# Antibody Mutations Against a Bacterial Peroxiredoxin

The target was a peroxiredoxin from Gammaproteobacteria: MSTTNGNRYLFVITSFDREPDRTAAPLVLANNALAAGADVLVWLTHDGVELVRNEAVAAVKPPSFPSFGELLENYRSNGGRIGVCPPCGKSHGLTDADLSANATWMGAQALLAEMEGRQSLSF

The starting design was an antibody Fv, with a heavy and a light variable domain: VH: EVQLLESGGGLVQPGGSLRLSCAVSGISLSDYDMNWVRQAPGKGLEWIGIIDRNGKTYYATWAKGRFTISRDNSKNTVYLQMNSLRAEDTAVYYCAREDPYLLSLLAFDLWGQGTLVTVSS VL: DIQMTQSPSSVSASVGDRVTITCQSSPSLSSSFVSWYQQKPGKAPKLLIYEAKYLQSGVPSRFSGSGSGTDFTLTISSLQPEDFATYYCGGYDINSNVLTFGGGTKVEIK

Backbone model:
């Protein structure tokens, strides 16, 4: 069930720590959208799938934004959802144990179904 | 038209070896992950293993050590090398491709017609 | 390797009947890693359902899939003569990168 202020967003994140501000910016936006009562999905692909690894994110501090660890914990604790690209997760060696309670494996059709009625930004 | 065609089946004695081929036409094999699946007469489907587009392989536990999957993209062909064959390896052997557009890990959208391997003295 | 326990092993039903086939995984699986196949005698399997619930292109809407965790279901809402076949579930374990098929369910029309 979505609680809505009428807005529904999708943030696609493709990178991890090579450009930490590029990865952090959509996480900041996702947190702000949640605080405003929007229905928010973050979908991770390419190197972005590494965001589900708790120890890896704890070490990343972007120069212009809060740490990945802080951003992701705030997102999760406020009901944010994460979808993870299955072939990208496989190639990165992710397992079910890497997925937090708010993360699910999400292939093409599941993503397209979620996109209905959402505004999308890709980073 | 896209097709998968298995070949190389036949009669082999216990303890023998056999190499099956899966010829791919209508598409470039280099874009696809490929699987081998077998079915003993009157029995169910049994997954053997996969070779991904980068050449990495994974196998069912029972197949490790006896069966090897390889690919030759220049020939558009995947192979299954079977060693130390036993009577219980008698089966129809299929190759199957994983659909790369679904972002799914087990959607085998195209199968060959299979090739029969009989292990008998 | 994971286990996929499929039931019933066979079912006999009339045209128009609702048929339900179940598949139980051990351990639990993401629904993203469950698929269903149809196989007619002498033919290669055909993909029906992927990610537990999405119909493959060209599959009639009388087929549907559902489930999560350990329990997954394939339903044929109104059985047709061409649905005589054996049905298999498949489960992918991302933790070991191993796939396992269920034992199959043979659907026979009375």
């Amino acid at each position: 069930m979505s609680t809505t202020n009428g807005n529904r967003y999708l943030f696609v994140i493709t990178s991890f720590d090579r450009e930490p501000d590029r990865t952090a910016a959509p996480l900041v936006l996702a947190n702000n959208a949640l605080a405003a009562g929007a229905d928010v999905l973050v979908w991770l692909t390419h190197d972005g799938v590494e965001l589900v690894r708790n120890e890896a994110v704890a070490a990343v501090k972007p120069p212009s934004f809060p740490s990945f660890g802080e951003l992701l914990e705030n997102y999760r604790s406020n009901g944010g959802r994460i979808g993870v690209c299955p072939p990208c997760g496989k190639s990165h060696g992710l397992t079910d144990a890497d997925l937090s309670a708010n993360a699910t494996w999400m292939g093409a059709q599941a993503l397209l179904a979620e996109m209905e009625g959402r505004q999308s930004l890709s980073f | 038209e896209v097709q998968l065609l298995e070949s190389g089946g036949g009669l082999v004695q216990p303890g023998g070896s056999l190499r099956l081929s899966c010829a791919v036409s209508g598409i470039s094999l280099s874009d696809y992950d490929m699987n081998w699946v077998r079915q003993a007469p009157g029995k169910g489907l049994e997954w053997i293993g996969i070779i991904d587009r980068n050449g990495k392989t994974y196998y069912a536990t029972w197949a490790k050590g006896r069966f090897t999957i390889s690919r030759d993209n220049s020939k558009n062909t995947v192979y299954l090398q079977m060693n130390s064959l036993r009577a219980e390896d008698t089966a129809v052997y299929y190759c199957a491709r994983e659909d790369p557009y679904l972002l799914s890990l087990l959607a085998f959208d195209l199968w060959g017609q299979g090739t029969l391997v009989t292990v008998s003295s | 390797d994971i286990q996929m326990t499929q039931s019933p092993s066979s079912v006999s039903a009339s045209v128009g009947d609702r048929v339900t086939i179940t598949c139980q995984s051990s351990p639990s699986l993401s629904s993203s890693f469950v698929s269903w196949y149809q196989q007619k005698p002498g033919k290669a399997p055909k993909l029906l359902i992927y990610e537990a619930k999405y119909l493959q292109s060209g599959v009639p809407s009388r087929f549907s899939g559902s489930g999560s965790g350990t329990d997954f279901t394939l339903t044929i809402s109104s059985l047709q003569p061409e649905d005589f076949a054996t049905y298999y579930c498949g489960g992918y374990d991302i933790n070991s990168n191993v796939l396992t098929f269920g034992g199959g369910t043979k659907v026979e029309i009375k």

Every structure and every binding outcome below was computed, and none was measured in a laboratory. Residues are numbered sequentially along each chain as shown.

## Round 1: heavy Tyr58Lys and heavy Tyr101Gly

The first round changed two heavy-chain tyrosines, Tyr58Lys in CDR-H2 and Tyr101Gly in CDR-H3. The pair was predicted to bind about as well as the starting design, which stayed the reference.

Tyr58 had only grazed the target's Lys90, and the new lysine made no lasting contact. Two positive charges would be expected to repel, which may be why. Position 101 brushed the target's Ala108 both before and after, so glycine gave up little there. Elsewhere, light Tyr92 came to rest against Lys90, while light Ser32 lost its packing on the target's Trp105.

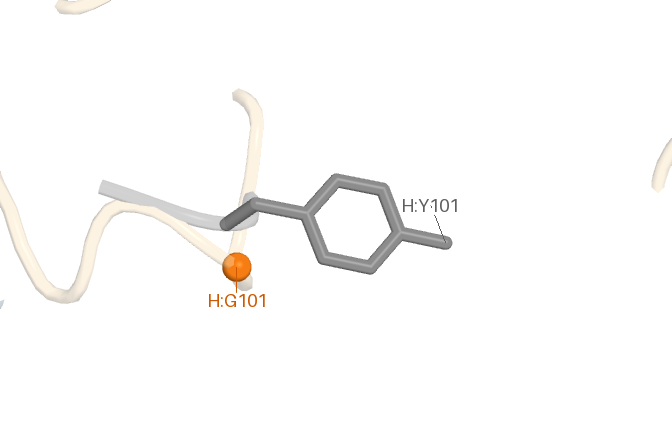
Heavy Tyr101Gly, with the old side chain in gray and the new one in orange; no target residue, which would be blue, is close enough to be drawn. Throughout, dashed lines are the polar contacts of just the one model drawn; the description keeps to bonds found in a majority of the models.

## Round 2: heavy Leu102Tyr and light Tyr92Phe

Next came heavy Leu102Tyr in CDR-H3 together with light Tyr92Phe in CDR-L3. The calculation put this double mutant level with the reference, which was kept.

In the reference, the backbone of heavy Leu102 hydrogen-bonded to the backbone of the target's Ala108. With tyrosine there, that bond was gone and only a glancing touch remained. Light Phe92, by contrast, packed on the target's Lys90, which Tyr92 had only skimmed, and heavy Asp33 formed a salt bridge with the same lysine. The gains around Lys90 may have offset the loss at Ala108, though the two mutations were not separated.

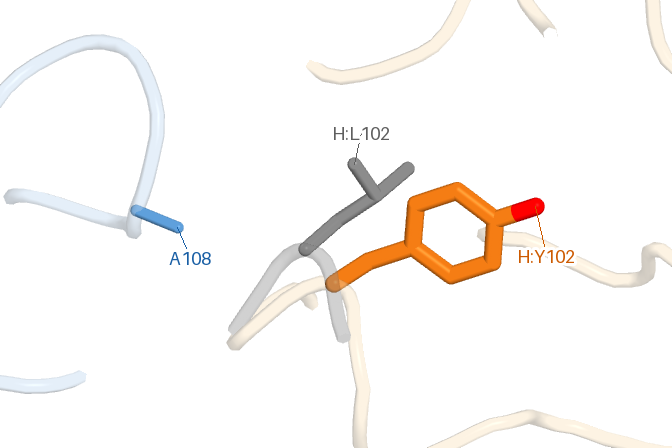
Heavy Leu102Tyr, with the target's Ala108.

## Round 3: light Glu51Arg

Light Glu51, in CDR-L2, was mutated to arginine on its own. The mutant was expected to be a far weaker binder than the reference, which again stayed in place.

Glu51 had made only slight contact with the target's Gly107, Ala108 and Ala110. For the arginine version, the model could not place the two partners reliably, so its contacts cannot be read. The mutation reversed the charge and added length, and either might have disturbed the fit, but the structure does not show which.

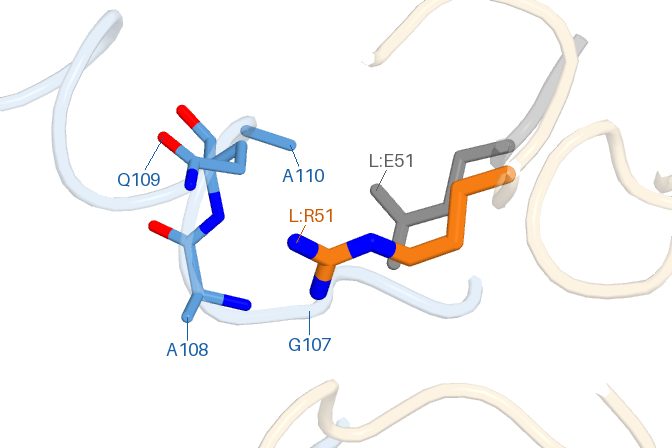
Light Glu51Arg, with the target's Gly107, Ala108, Gln109 and Ala110.

## Round 4: heavy Tyr58Asp and light Glu51Asp

Two positions were revisited, with heavy Tyr58Asp in CDR-H2 and light Glu51Asp in CDR-L2. The double mutant was favored by the calculation, by a plain margin, and became the new reference.

Heavy Asp58 still only grazed the target's Lys90, as the tyrosine had. A negative charge near a lysine is a sensible match, unlike the lysine of round 1. Light Asp51 kept the charge of glutamate on a shorter side chain and no longer held any lasting contact. Light Tyr92 now packed on Lys90. The two mutations arrived together, so the predicted gain cannot be assigned to either.

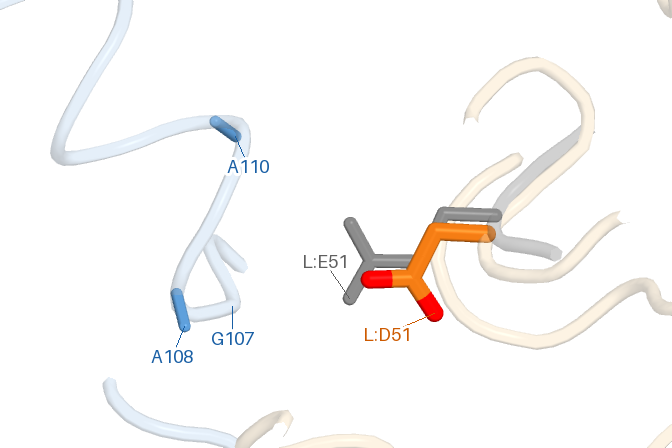
Light Glu51Asp, with the target's Gly107, Ala108 and Ala110.

## Round 5: light Tyr50Thr

Light Tyr50, a framework residue beside CDR-L2, was replaced by threonine. The mutant came out ahead in the prediction, again plainly, and it became the reference.

Tyr50 had packed on the target's Gln109. Thr50 made a hydrogen bond to that residue instead, light Gln56 added another, and heavy Leu102 now packed on it too. A likely reading is that a small polar side chain suited the polar glutamine and left room for its neighbors. Since this was a single mutation, the predicted gain belongs to it.

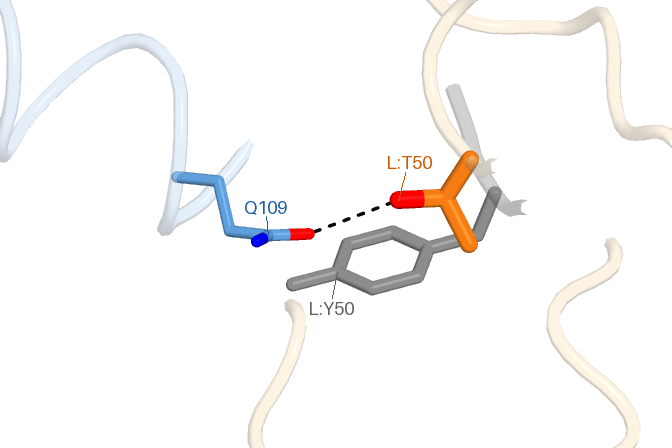
Light Tyr50Thr, with the target's Gln109.

## Round 6: heavy Tyr101Phe and heavy Leu105Val

This round paired two CDR-H3 mutations, heavy Tyr101Phe and heavy Leu105Val. Together they were predicted to diminish binding, and the reference did not change.

Phe101 touched the target's Ala108 as faintly as Tyr101 had. Val105 still packed on the target's Pro86, Pro87 and Lys90, as leucine had, but valine is smaller and probably covered them less fully. The contacts with the target's Gln109 also vanished: the packing of heavy Leu102 and the hydrogen bonds from light Thr50 and Gln56. Which mutation mattered more was not resolved.

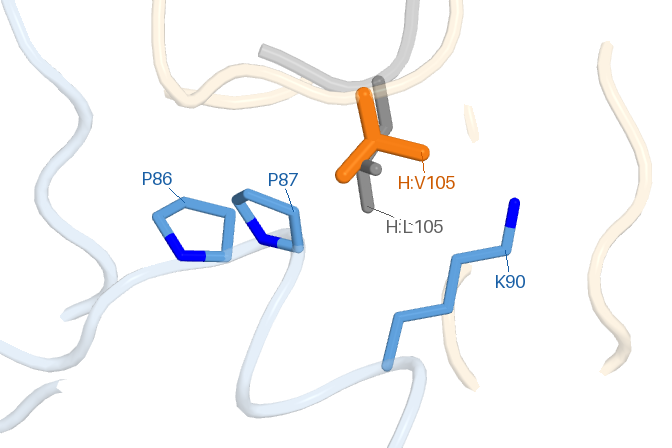
Heavy Leu105Val, with the target's Pro86, Pro87 and Lys90.

## Round 7: light Tyr54Gly

Light Tyr54, in CDR-L2, was cut back to glycine. This was strongly disfavored by the calculation, and the reference held.

Tyr54 had packed on the target's Gln109 and Ala110; Gly54 only brushed Gln109. Two contacts appeared elsewhere, with light Ser30 packing on the target's Trp105 and the backbone of light Leu55 hydrogen-bonding to Gln109. They evidently did not make up the difference in the prediction. Glycine has no side chain, so the simplest inference is that the lost aromatic surface was costly.

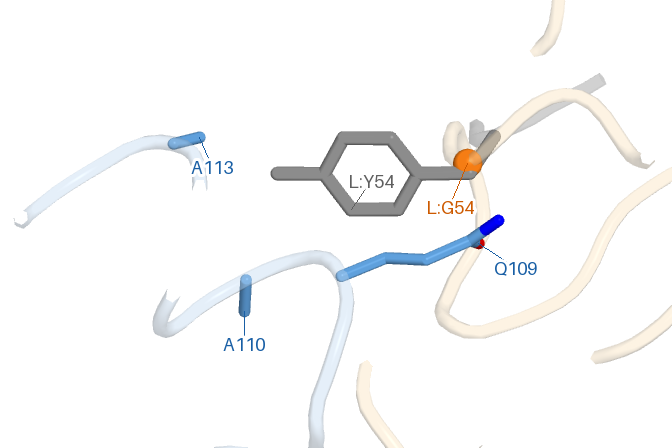
Light Tyr54Gly, with the target's Gln109, Ala110 and Ala113.

## Round 8: heavy Leu102Tyr and light Tyr54Glu

Heavy Leu102Tyr returned, this time with light Tyr54Glu. The combination fell far behind the reference in the prediction and was not carried forward.

This time heavy Tyr102 kept both the backbone hydrogen bond to the target's Ala108 and the packing on Gln109. Light Glu54 still packed on Gln109 but lost Ala110. A charged side chain is a poor partner for an alanine, which may explain part of the drop. The contacts therefore point toward position 54, but they do not prove it, because the two mutations were made together.

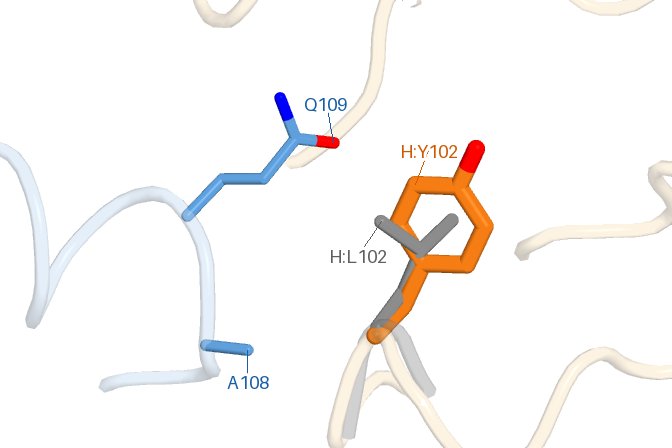
Heavy Leu102Tyr, with the target's Ala108 and Gln109.

## Round 9: heavy Ile50Leu and light Ser32Pro

One mutation was made in each chain, heavy Ile50Leu in CDR-H2 and light Ser32Pro in CDR-L1. The pair was expected to be a weaker binder, so the reference remained.

Heavy position 50 grazed the target's Lys90 with either residue. Light Ser32 had packed on the target's Trp105 and hydrogen-bonded to its backbone. Pro32 kept the packing but lost the bond, as expected of a side chain with no polar group. Light Ser30 gained a hydrogen bond to the target's Asp96, while light Gln56 and Tyr92 lost theirs to Gln109 and Lys90.

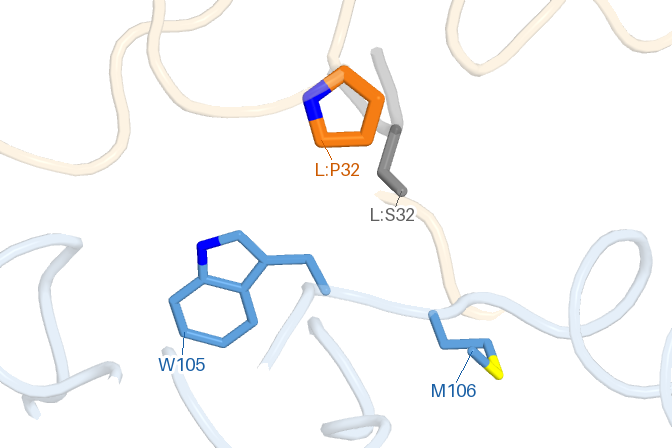
Light Ser32Pro, with the target's Trp105 and Met106.

## Round 10: heavy Ala107Val

Heavy Ala107, near the end of CDR-H3, became valine. The calculation found no real difference in binding, and the reference was retained.

Neither residue held a lasting contact with the target. Even so, light Gln56 and Tyr92 lost their hydrogen bonds to Gln109 and Lys90, and light Ile94 stopped packing on the target's Thr95. That these losses came with no predicted penalty is a useful caution: such contacts do not by themselves decide the outcome.

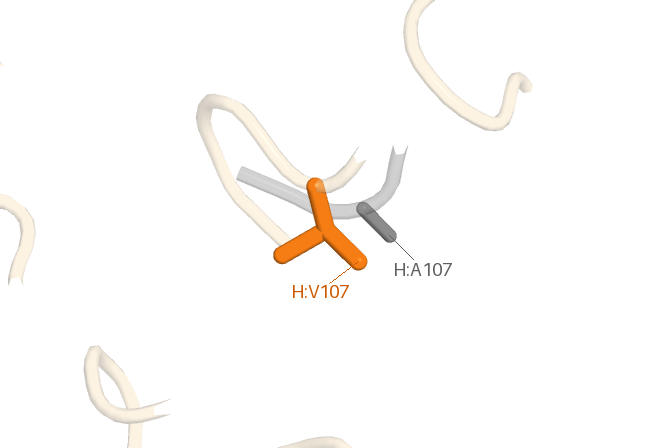
Heavy Ala107Val; no target residue is close enough to be drawn.

## Round 11: heavy Tyr101Trp and heavy Leu103Asn

Two more CDR-H3 mutations were made together, heavy Tyr101Trp and heavy Leu103Asn. They came out behind in the prediction, leaving the reference as it was.

Trp101 merely touched the target's Ala108, just as Tyr101 had. Leu103 had packed on the target's Trp43, Pro87, Gly107 and Ala108, whereas Asn103 reached only Pro87 and Ala108. A polar side chain is poorly suited to such a largely nonpolar pocket, which probably contributed, though the pair was not split. The hydrogen bonds of light Gln56 and Tyr92 were lost here too.

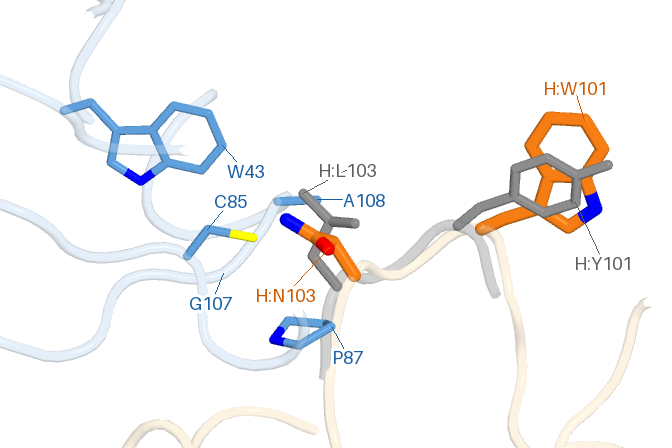
Heavy Tyr101Trp and Leu103Asn, with the target's Trp43, Cys85, Pro87, Gly107 and Ala108.

## Round 12: light Ser30Phe

Light Ser30, in CDR-L1, was exchanged for phenylalanine. The mutant was predicted to bind less well than the reference, which was kept.

Ser30 had barely met the target's Trp105. Phe30 packed on the target's Asp96 and Leu99, yet nearby light Ser32 lost both its packing on Trp105 and its hydrogen bond to that residue's backbone. Light Ser31 packed on Trp105 in its place. The bulky ring seems to have won its own contacts at its neighbor's expense.

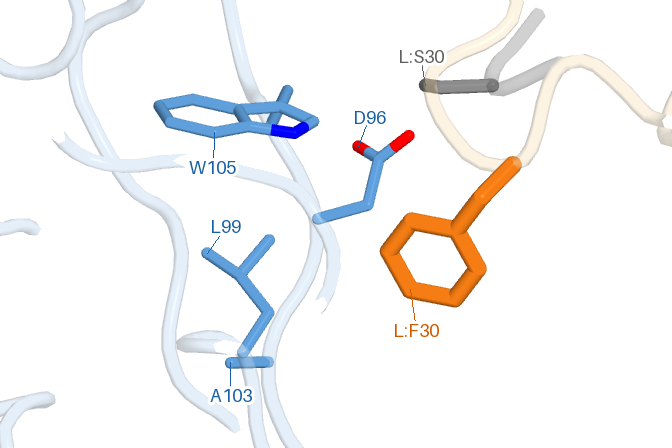
Light Ser30Phe, with the target's Asp96, Leu99, Ala103 and Trp105.

## Round 13: light Tyr54Phe

Light Tyr54 was tested once more, now as phenylalanine. Predicted binding was essentially unchanged, and the reference stayed.

Phe54 packed on the target's Gln109 and Ala110 exactly as Tyr54 had. The two side chains differ only by a hydroxyl group, so the aromatic ring appears to be what counted here.

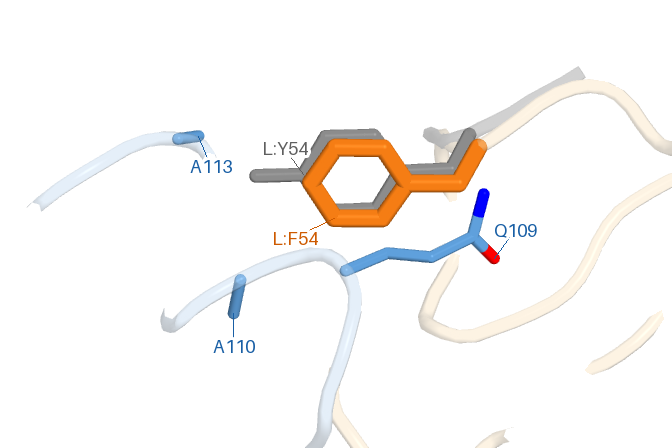
Light Tyr54Phe, with the target's Gln109, Ala110 and Ala113.

## Round 14: heavy Ser104Asn and heavy Leu106Gly

Heavy Ser104Asn and heavy Leu106Gly, both in CDR-H3, were introduced together. They were predicted to boost binding, by a plain margin, and the double mutant became the reference.

Asn104 lightly touched the target's Pro86 and Pro87, where Ser104 had held no lasting contact. Position 106 had none before or after, and light Ile94 no longer packed on Lys90. These small changes do not really explain the predicted gain, nor do they show which mutation produced it.

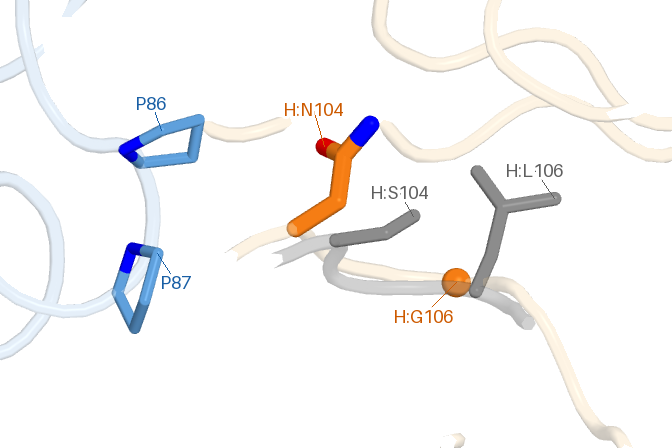
Heavy Ser104Asn and Leu106Gly, with the target's Pro86 and Pro87.

## The final design

The best design overall was the one from round 14. It carried heavy Tyr58Asp, Ser104Asn and Leu106Gly with light Tyr50Thr and Glu51Asp, and it was predicted to bind far better than the starting design.

The final design: VH: EVQLLESGGGLVQPGGSLRLSCAVSGISLSDYDMNWVRQAPGKGLEWIGIIDRNGKTDYATWAKGRFTISRDNSKNTVYLQMNSLRAEDTAVYYCAREDPYLLNLGAFDLWGQGTLVTVSS VL: DIQMTQSPSSVSASVGDRVTITCQSSPSLSSSFVSWYQQKPGKAPKLLITDAKYLQSGVPSRFSGSGSGTDFTLTISSLQPEDFATYYCGGYDINSNVLTFGGGTKVEIK

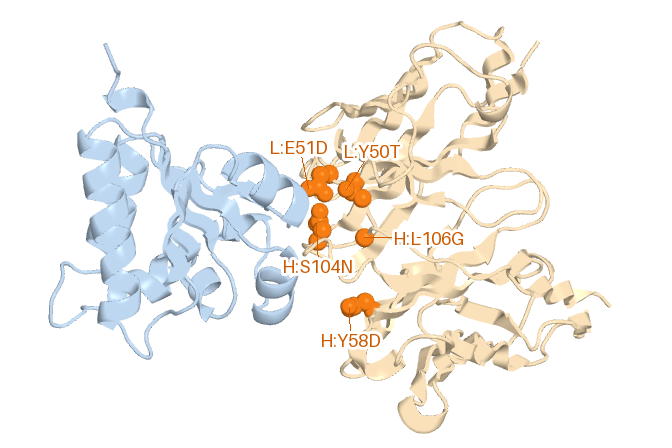
The whole final complex, with the target in pale blue, the binder in pale orange, and the side chains that differ from the start as orange spheres.

## What this target wants from a binder

The predictions favored a nonpolar CDR-H3 tip. Heavy Leu103 sat among Trp43, Pro87, Gly107 and Ala108, and heavy Leu105 lay on Pro86, Pro87 and Lys90. Asparagine at 103 and valine at 105 each appeared in a disfavored pair, so keeping leucine at both is the cautious choice. Heavy Leu102 mainly offered its backbone to Ala108, and tyrosine there gave mixed results, never alone.

On the light chain, position 54 called for an aromatic ring over Gln109 and Ala110. Tyrosine and phenylalanine were equivalent, glycine was far worse, and glutamate was far worse in a pair. Position 50 favored small, polar threonine facing Gln109. Ser32 served Trp105 with a small side chain that can hydrogen-bond; proline there, in a pair, and a bulky phenylalanine at nearby position 30 were both disfavored.

Charge also deserves care. Arginine at light 51 was strongly disfavored, while aspartate there belonged to a favored pair. The other member, heavy Asp58, placed a negative charge near Lys90, a reasonable match that was not tested alone. Light Asn95 hydrogen-bonded to Asp96 in the final model, but it was never varied, so its importance remains an open question.